# A minibinder against an Aspergillus cyanovirin-N domain

The target is a cyanovirin-N domain-containing protein from Aspergillus.

Target sequence: MALHKTCEHLQIIRRIDTTDLVADARNSSGRRIPNKIRLDDHIGAKDGRLVWGGQNFTHSAGQVFLEQTEHGAIMCAEMNKDGGSANRQELNLSDKIVNFDGQLRVV

Starting binder: MSKEERLEAGEAYLESVVGSLKTPEQRQLYRQASFHYKFIDHKGEDASEEDFEDAEEVLEQLKAALRQ

Structure prediction before any mutation:
């Protein structure tokens, strides 16, 4: 099931060194199950760009926020480049995060 | 403190401050902390030390925001 179409209260919780995606994910019985994914376990930064399969992107990120769209839940981040330059990056979390019967998984 | 005591303390604090939220930042931190404790309660015995540390960090941010 699609992340952005089957979750309530889908949001990012940013701390100093980490960013989590949290949501109440719908299961097959209609219940809303709380889920938390440490995005830093799955997303990294390379040359100021967000990349799936990396780690610890938050260490290179300024402001991070979530934009919910018809096509996905888009994470927007100001990424540091070359020791100080910032650039805006976007990553569609719905491309890799899927709701399996109330459990969010990175595929 | 035990994990049960930590959960109860976090929930009690949130209940004690819900009527004192005045700024968008305070309300956001309250919602974030509330999610963490709901997640911990759902996990029950499977809640990890990291889950509690995550919740308690946001709770400390909320406390700091309320002192302003």
């Amino acid at each position: 099931m699609a992340l952005h179409k089957t979750c309530e209260h889908l949001q990012i919780i940013r701390r100093i060194d980490t960013t989590d995606l949290v949501a109440d994910a719908r299961n097959s019985s209609g219940r809303r199950i709380p889920n938390k994914i440490r995005l830093d376990d799955h997303i990294g930064a390379k040359d100021g760009r967000l990349v799936w399969g990396g780690q610890n992107f938050t260490h290179s990120a300024g402001q991070v926020f979530l934009e919910q769209t018809e096509h996905g839940a888009i994470m927007c981040a100001e990424m540091n480049k070359d020791g100080g330059s910032a650039n805006r990056q976007e990553l569609n979390l719905s491309d890799k995060i899927v709701n399996f019967d109330g459990q969010l998984r990175v595929v | 403190m035990s994990k049960e005591e930590r959960l109860e303390a976090g929930e009690a604090y949130l209940e004690s401050v819900v009527g004192s939220l005045k700024t968008p930042e305070q309300r956001q931190l309250y919602r974030q902390a509330s999610f963490h404790y709901k997640f911990i309660d759902h996990k029950g015995e499977d809640a990890s030390e990291e889950d509690f540390e995550d919740a308690e960090e946001v709770l400390e941010q909320l406390k700091a925001a309320l002192r302003q």

Every structure and outcome here is a computer prediction, and none has been measured in the laboratory.

## Across the binder's helices

Trial 1 makes the edits V18->K + A33->V, and the modelled interface improves. Neither position, in helices 1 and 2 respectively, keeps a steady hold on the target before or after, so contacts do not explain the gain. We carry both edits forward.

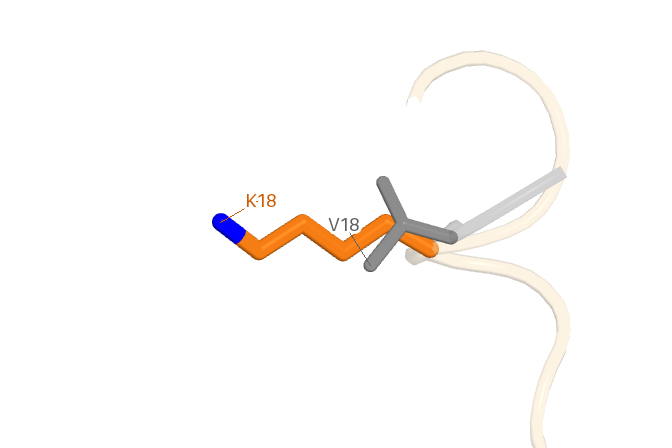
V18->K, with no target residue close enough to draw; in the close-ups, old side chains are gray, new ones orange and target residues blue. Each close-up shows one of several predicted models, with close polar atoms joined by dashes; some don't hold up in repeat predictions, and the text doesn't count them.

Trial 2, F39->H + D54->E, leaves the modelled interface about level. In helix 2, histidine still lies against target P34 and K36 but loses N35. In helix 3, glutamate keeps the salt bridges to target K36 and R38 but drops the one to R15. These conservative swaps seem tolerable, though we keep neither.

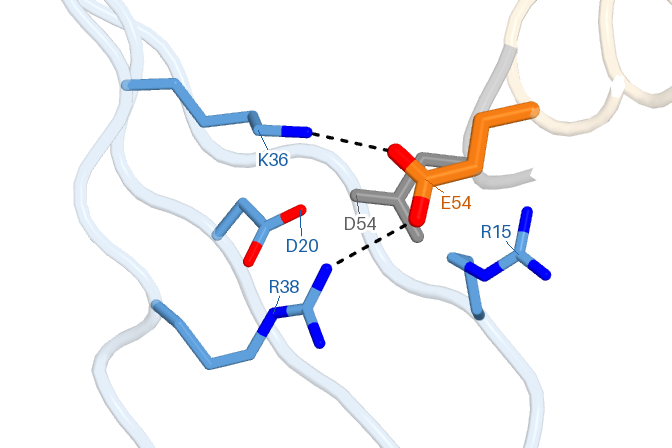
D54->E beside target R15, D20, K36 and R38.

With F35->M + F39->S, trial 3 is expected to be a much weaker binder. The two phenylalanines covered target V22, A23 and the stretch from P34 to K36. Without them the binder finds no reliable placement, which suggests that it leans on these rings.

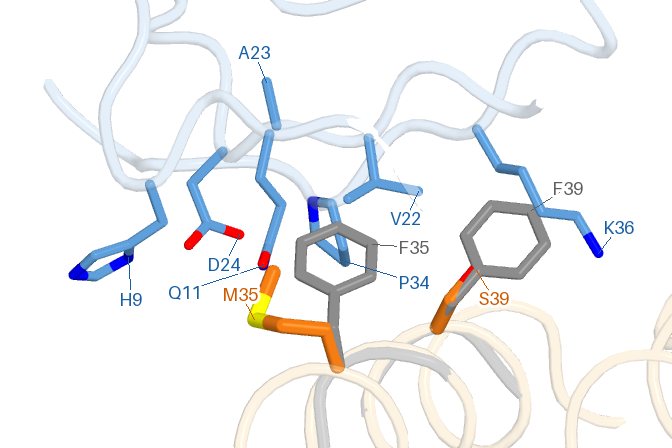
F35->M + F39->S, laid onto the earlier pose, near target V22, A23, P34 and K36.

In trial 4, D54->W + E57->W, the modelled interface deteriorates sharply. Both acids paired with target R15, and D54 also with K36 and R38. Again the docking is uncertain, so we cannot tell whether lost charge or added bulk is responsible.

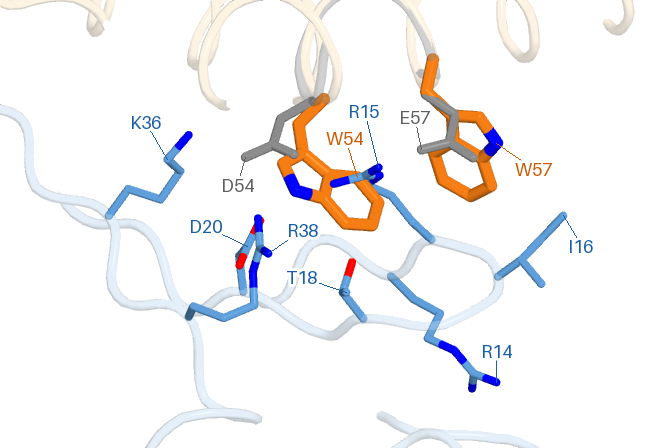
D54->W + E57->W, laid onto the earlier pose, near target R15, D20, K36 and R38.

## Helix 2 along the target's strands

Trial 5 brings K38->V + H42->S, and we expect a far weaker binder. Valine gives up the lysine's salt bridge to target D24 and only grazes P34. Serine keeps P34 but loses the histidine's contact with target I33. Both replacements are probably too short to cover this surface.

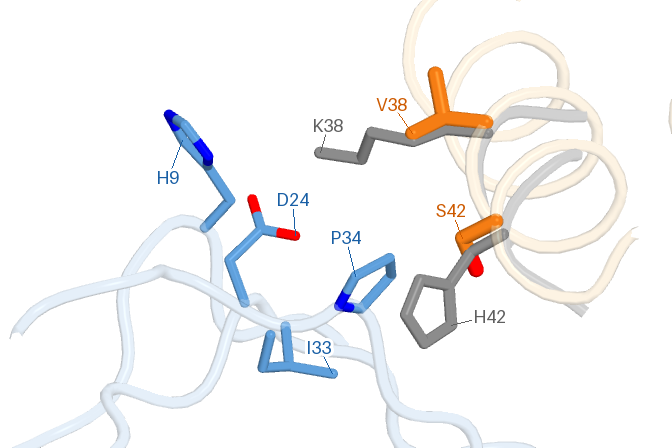
K38->V + H42->S with target H9, D24, I33 and P34.

Under R31->H + F35->M, in trial 6, the modelled interface deteriorates. Position 31 loses only a glancing touch on target Q11. Methionine keeps target V22 and A23 but trades P34 and N35 for H9. A flexible chain may be a poor substitute for a flat ring against proline.

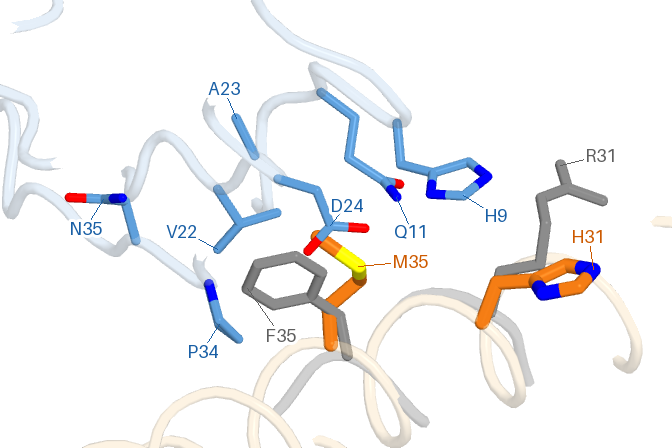
R31->H + F35->M near target H9, Q11, V22, A23 and P34.

## The faces toward target R15 and V22

Trial 7, H36->Y + E57->Y, is expected to be a much stronger binder. Histidine 36 touched only target I13, whereas tyrosine also reaches K36 and hydrogen-bonds to D20. At 57, tyrosine gives up the salt bridge to target R15 but still rests against it, and aromatic rings often suit arginine's flat, charged end. We cannot divide the credit, and both edits join the best design so far.

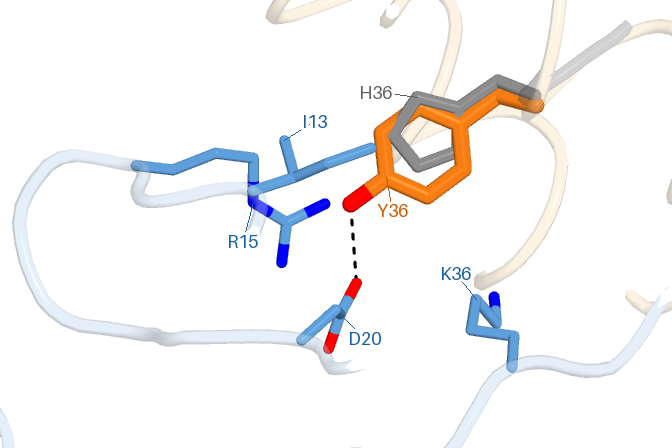
H36->Y among target I13, R15, D20 and K36.

Trial 8 tries F35->M + D51->W, and the modelled interface deteriorates badly. Methionine again leaves target P34 for H9. In helix 3, tryptophan touches target K36 but cannot replace the aspartate's salt bridge to it. Either change could be costly.

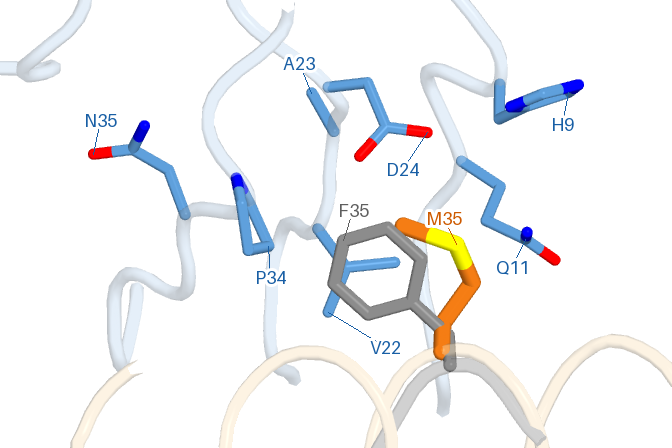
F35->M near target H9, V22, A23 and P34.

F35->Y + D54->E, in trial 9, gives what is expected to be a weaker binder. Tyrosine adds hydrogen bonds to target D24 and the backbone of A23 and N35, while glutamate preserves the salt bridges at 54. Binder K38 slips off target P34, but the contacts hardly explain the decline. Perhaps burying a hydroxyl costs more than its bonds repay.

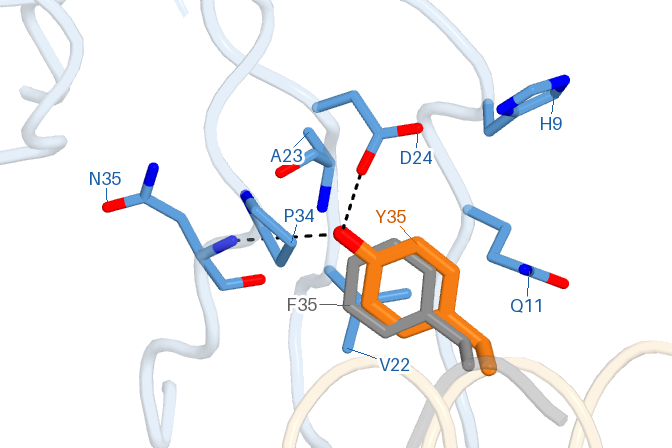
F35->Y beside target V22, A23, D24, P34 and N35.

For trial 10 the edits are R31->P + Y36->H, and the modelled interface deteriorates steeply. Histidine hydrogen-bonds to target R15 but loses the tyrosine's contacts with D20 and K36. Proline brushes target Q11 just as arginine did, but it lacks a backbone hydrogen-bond donor and may disturb helix 2.

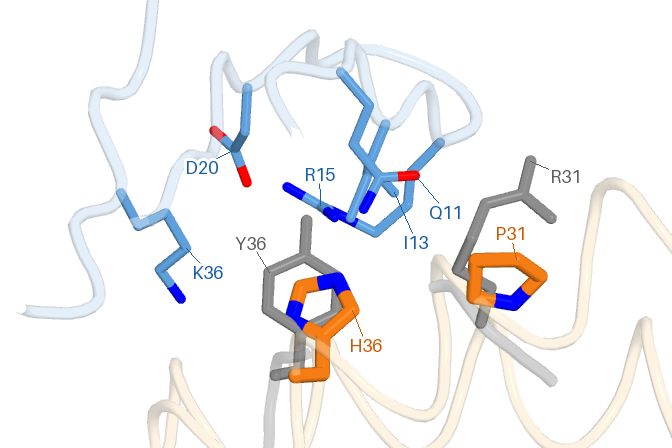
R31->P + Y36->H with target Q11, I13, R15, D20 and K36.

Trial 11, Y36->H + Y57->F, is expected to be a weaker binder than the best design so far. Phenylalanine stays on target R15 and adds I16, while histidine retains only I13. The shrunken contact at 36 is the likelier cause, although the missing hydroxyl at 57 may matter too.

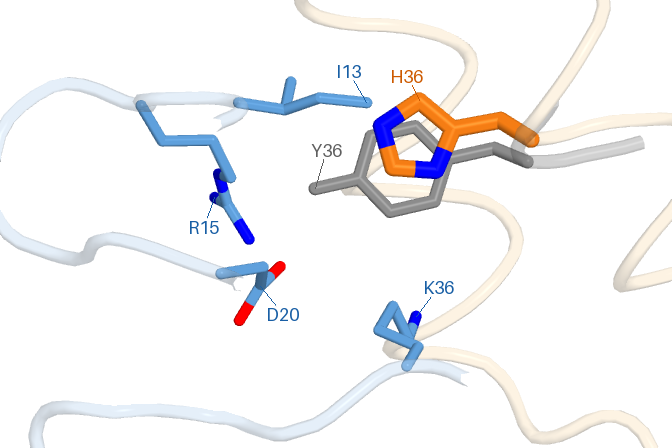
Y36->H near target I13, R15, D20 and K36.

## The target strand from I33 to K36

We come to trial 12, K38->I + F39->W, where the modelled interface deteriorates greatly. Isoleucine touches target P34 but cannot pair with D24. Tryptophan meets the same residues as phenylalanine, yet binder H42 loses target I33 and binder D51 loses its salt bridge to K36. The larger ring may be pushing its neighbours out of place.

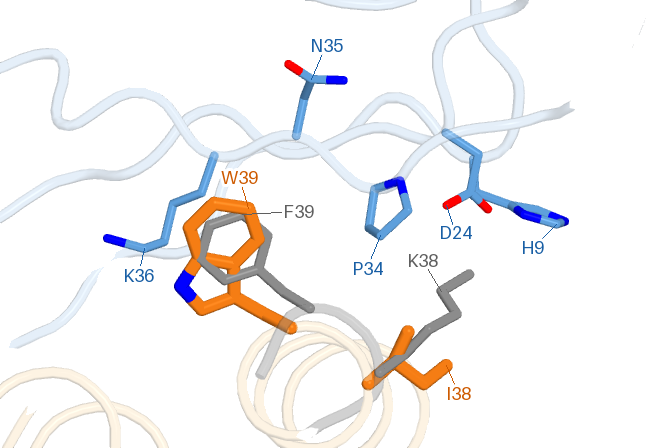
K38->I + F39->W with target D24, P34, N35 and K36.

A much weaker binder is expected from trial 13, F39->E + H42->W. Glutamate forms a salt bridge with target K36 but abandons P34 and N35. Tryptophan keeps target I33 and P34 and extends to target R31. These gains apparently fail to replace the ring at 39, though the bulk at 42 could also hurt.

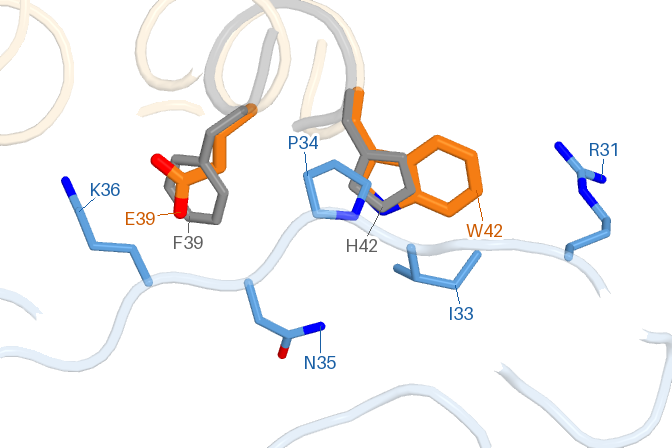
F39->E + H42->W along target R31, I33, P34, N35 and K36.

Trial 14 introduces Q32->W + D51->S, and the modelled interface holds roughly steady. Tryptophan, in helix 2, sits on target I13 as glutamine did. Serine loses the salt bridge to target K36, but binder E50 picks one up, which may compensate. Neither edit is kept.

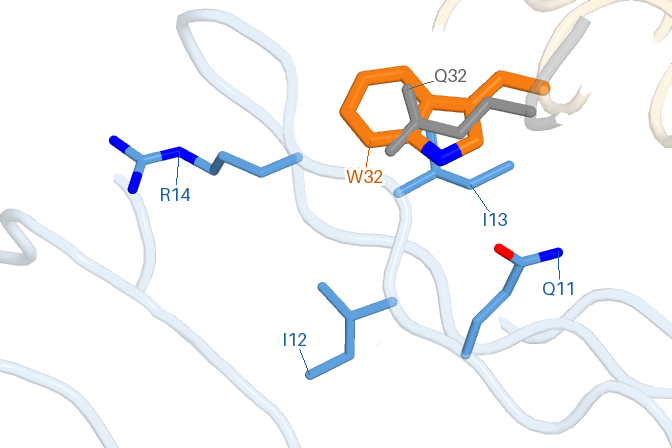
Q32->W beside target Q11, I12, I13 and R14.

## Around target D20 and K36

With Y36->L + D54->L in trial 15, the modelled interface improves. Leucine 36 keeps target I13 and K36 without the hydrogen bond to D20. Aspartate 54 had salt bridges to target R15, K36 and R38, but also sat near the like charge of D20. Leucine removes that repulsion and nestles against R15, D20 and K36, while binder Q32 gains a hydrogen bond to the backbone of target I12. Nonpolar contact may serve this patch of mixed charges better than an acid does. We carry both leucines forward.

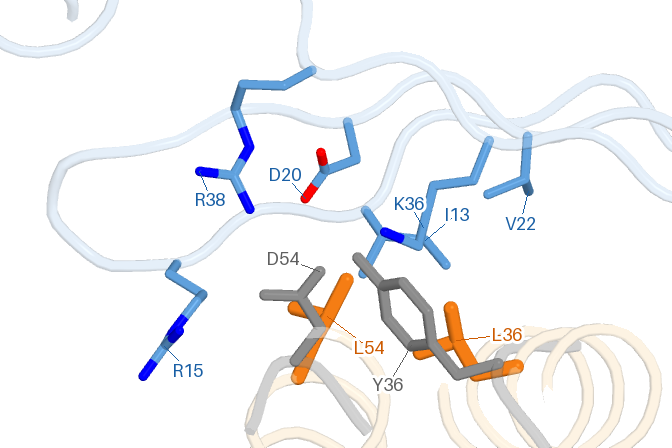
Y36->L + D54->L among target I13, R15, D20, K36 and R38.

Trial 16, K38->R + L54->W, is expected to be a far weaker binder. Arginine preserves the salt bridge to target D24, while tryptophan keeps R15 and D20 but loses K36. Position 54 may be too tight for so large a ring, which would also fit trial 4, but the arginine is not cleared.

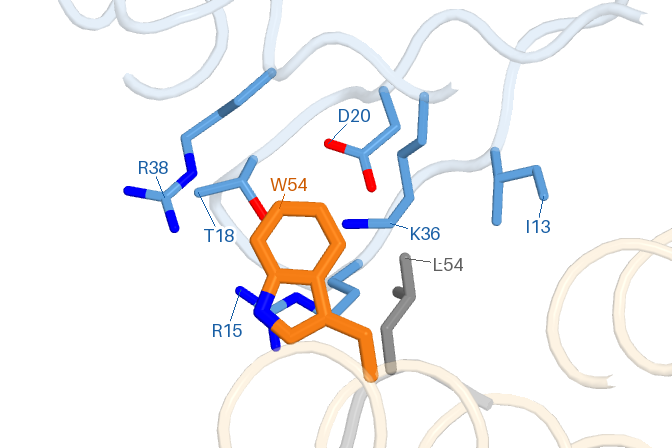
L54->W near target R15, D20, K36 and R38.

The modelled interface deteriorates heavily in trial 17, R31->N + F39->N. Position 31 still just skims target Q11. Asparagine 39 keeps only target P34, losing N35 and K36, and binder L36 loses K36 too. Once more, a ring at 39 appears to support the surrounding contacts.

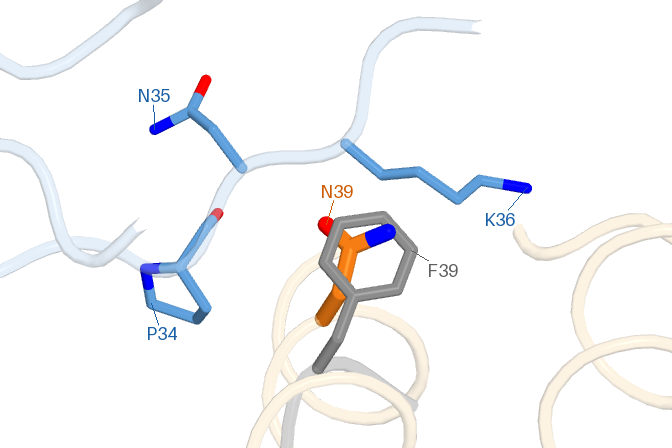
F39->N facing target P34, N35 and K36.

Trial 18 makes L54->I + V58->A, and is expected to be about as strong a binder as the best design so far. Isoleucine keeps only target R15, and alanine loses the valine's faint touch on I13. Binder E50 gains a salt bridge to target R15, possibly offsetting these losses. We keep neither edit.

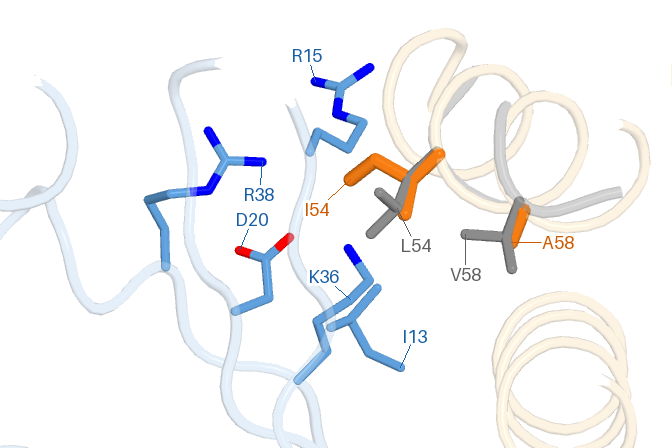
L54->I + V58->A near target I13, R15, D20 and K36.

## The whole interface

The best design overall comes from trial 15 and carries V18->K + A33->V + H36->L + D54->L + E57->Y. It is expected to be a much stronger binder than the start, and its interface is predicted with confidence.

Final binder: MSKEERLEAGEAYLESVKGSLKTPEQRQLYRQVSFLYKFIDHKGEDASEEDFELAEYVLEQLKAALRQ

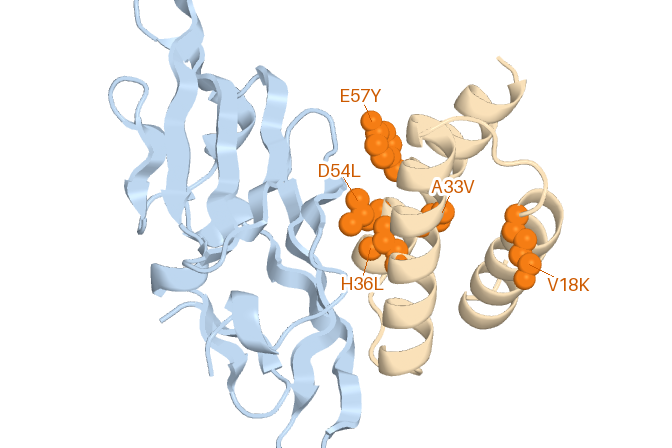
The final complex, with the target pale blue, the binder pale orange and side chains that differ from the start as orange spheres.

So what does this target want? Since the edits come in pairs, each preference is an inference. On helix 2, the predictions favor phenylalanines at 35 and 39, covering target V22, A23 and P34 to K36, with histidine a tolerable alternative at 39. They favor leucine at 36, or else tyrosine, spanning target I13 and K36. Alongside these, they favor lysine at 38 to pair with target D24, and histidine at 42 against I33 and P34.

On helix 3, the predictions favor a medium-sized aliphatic side chain at 54, tyrosine at 57 against target R15, and acids at 50 and 51 for target R38 and K36, though 51 can yield to serine.

They disfavor methionine or tyrosine at 35, small or acidic residues at 39, uncharged residues at 38, tryptophan at 39, 42, 51 or 54, and proline within helix 2. Throughout, well-fitted side chains tend to fare better in the models than extra bulk or extra polar bonds.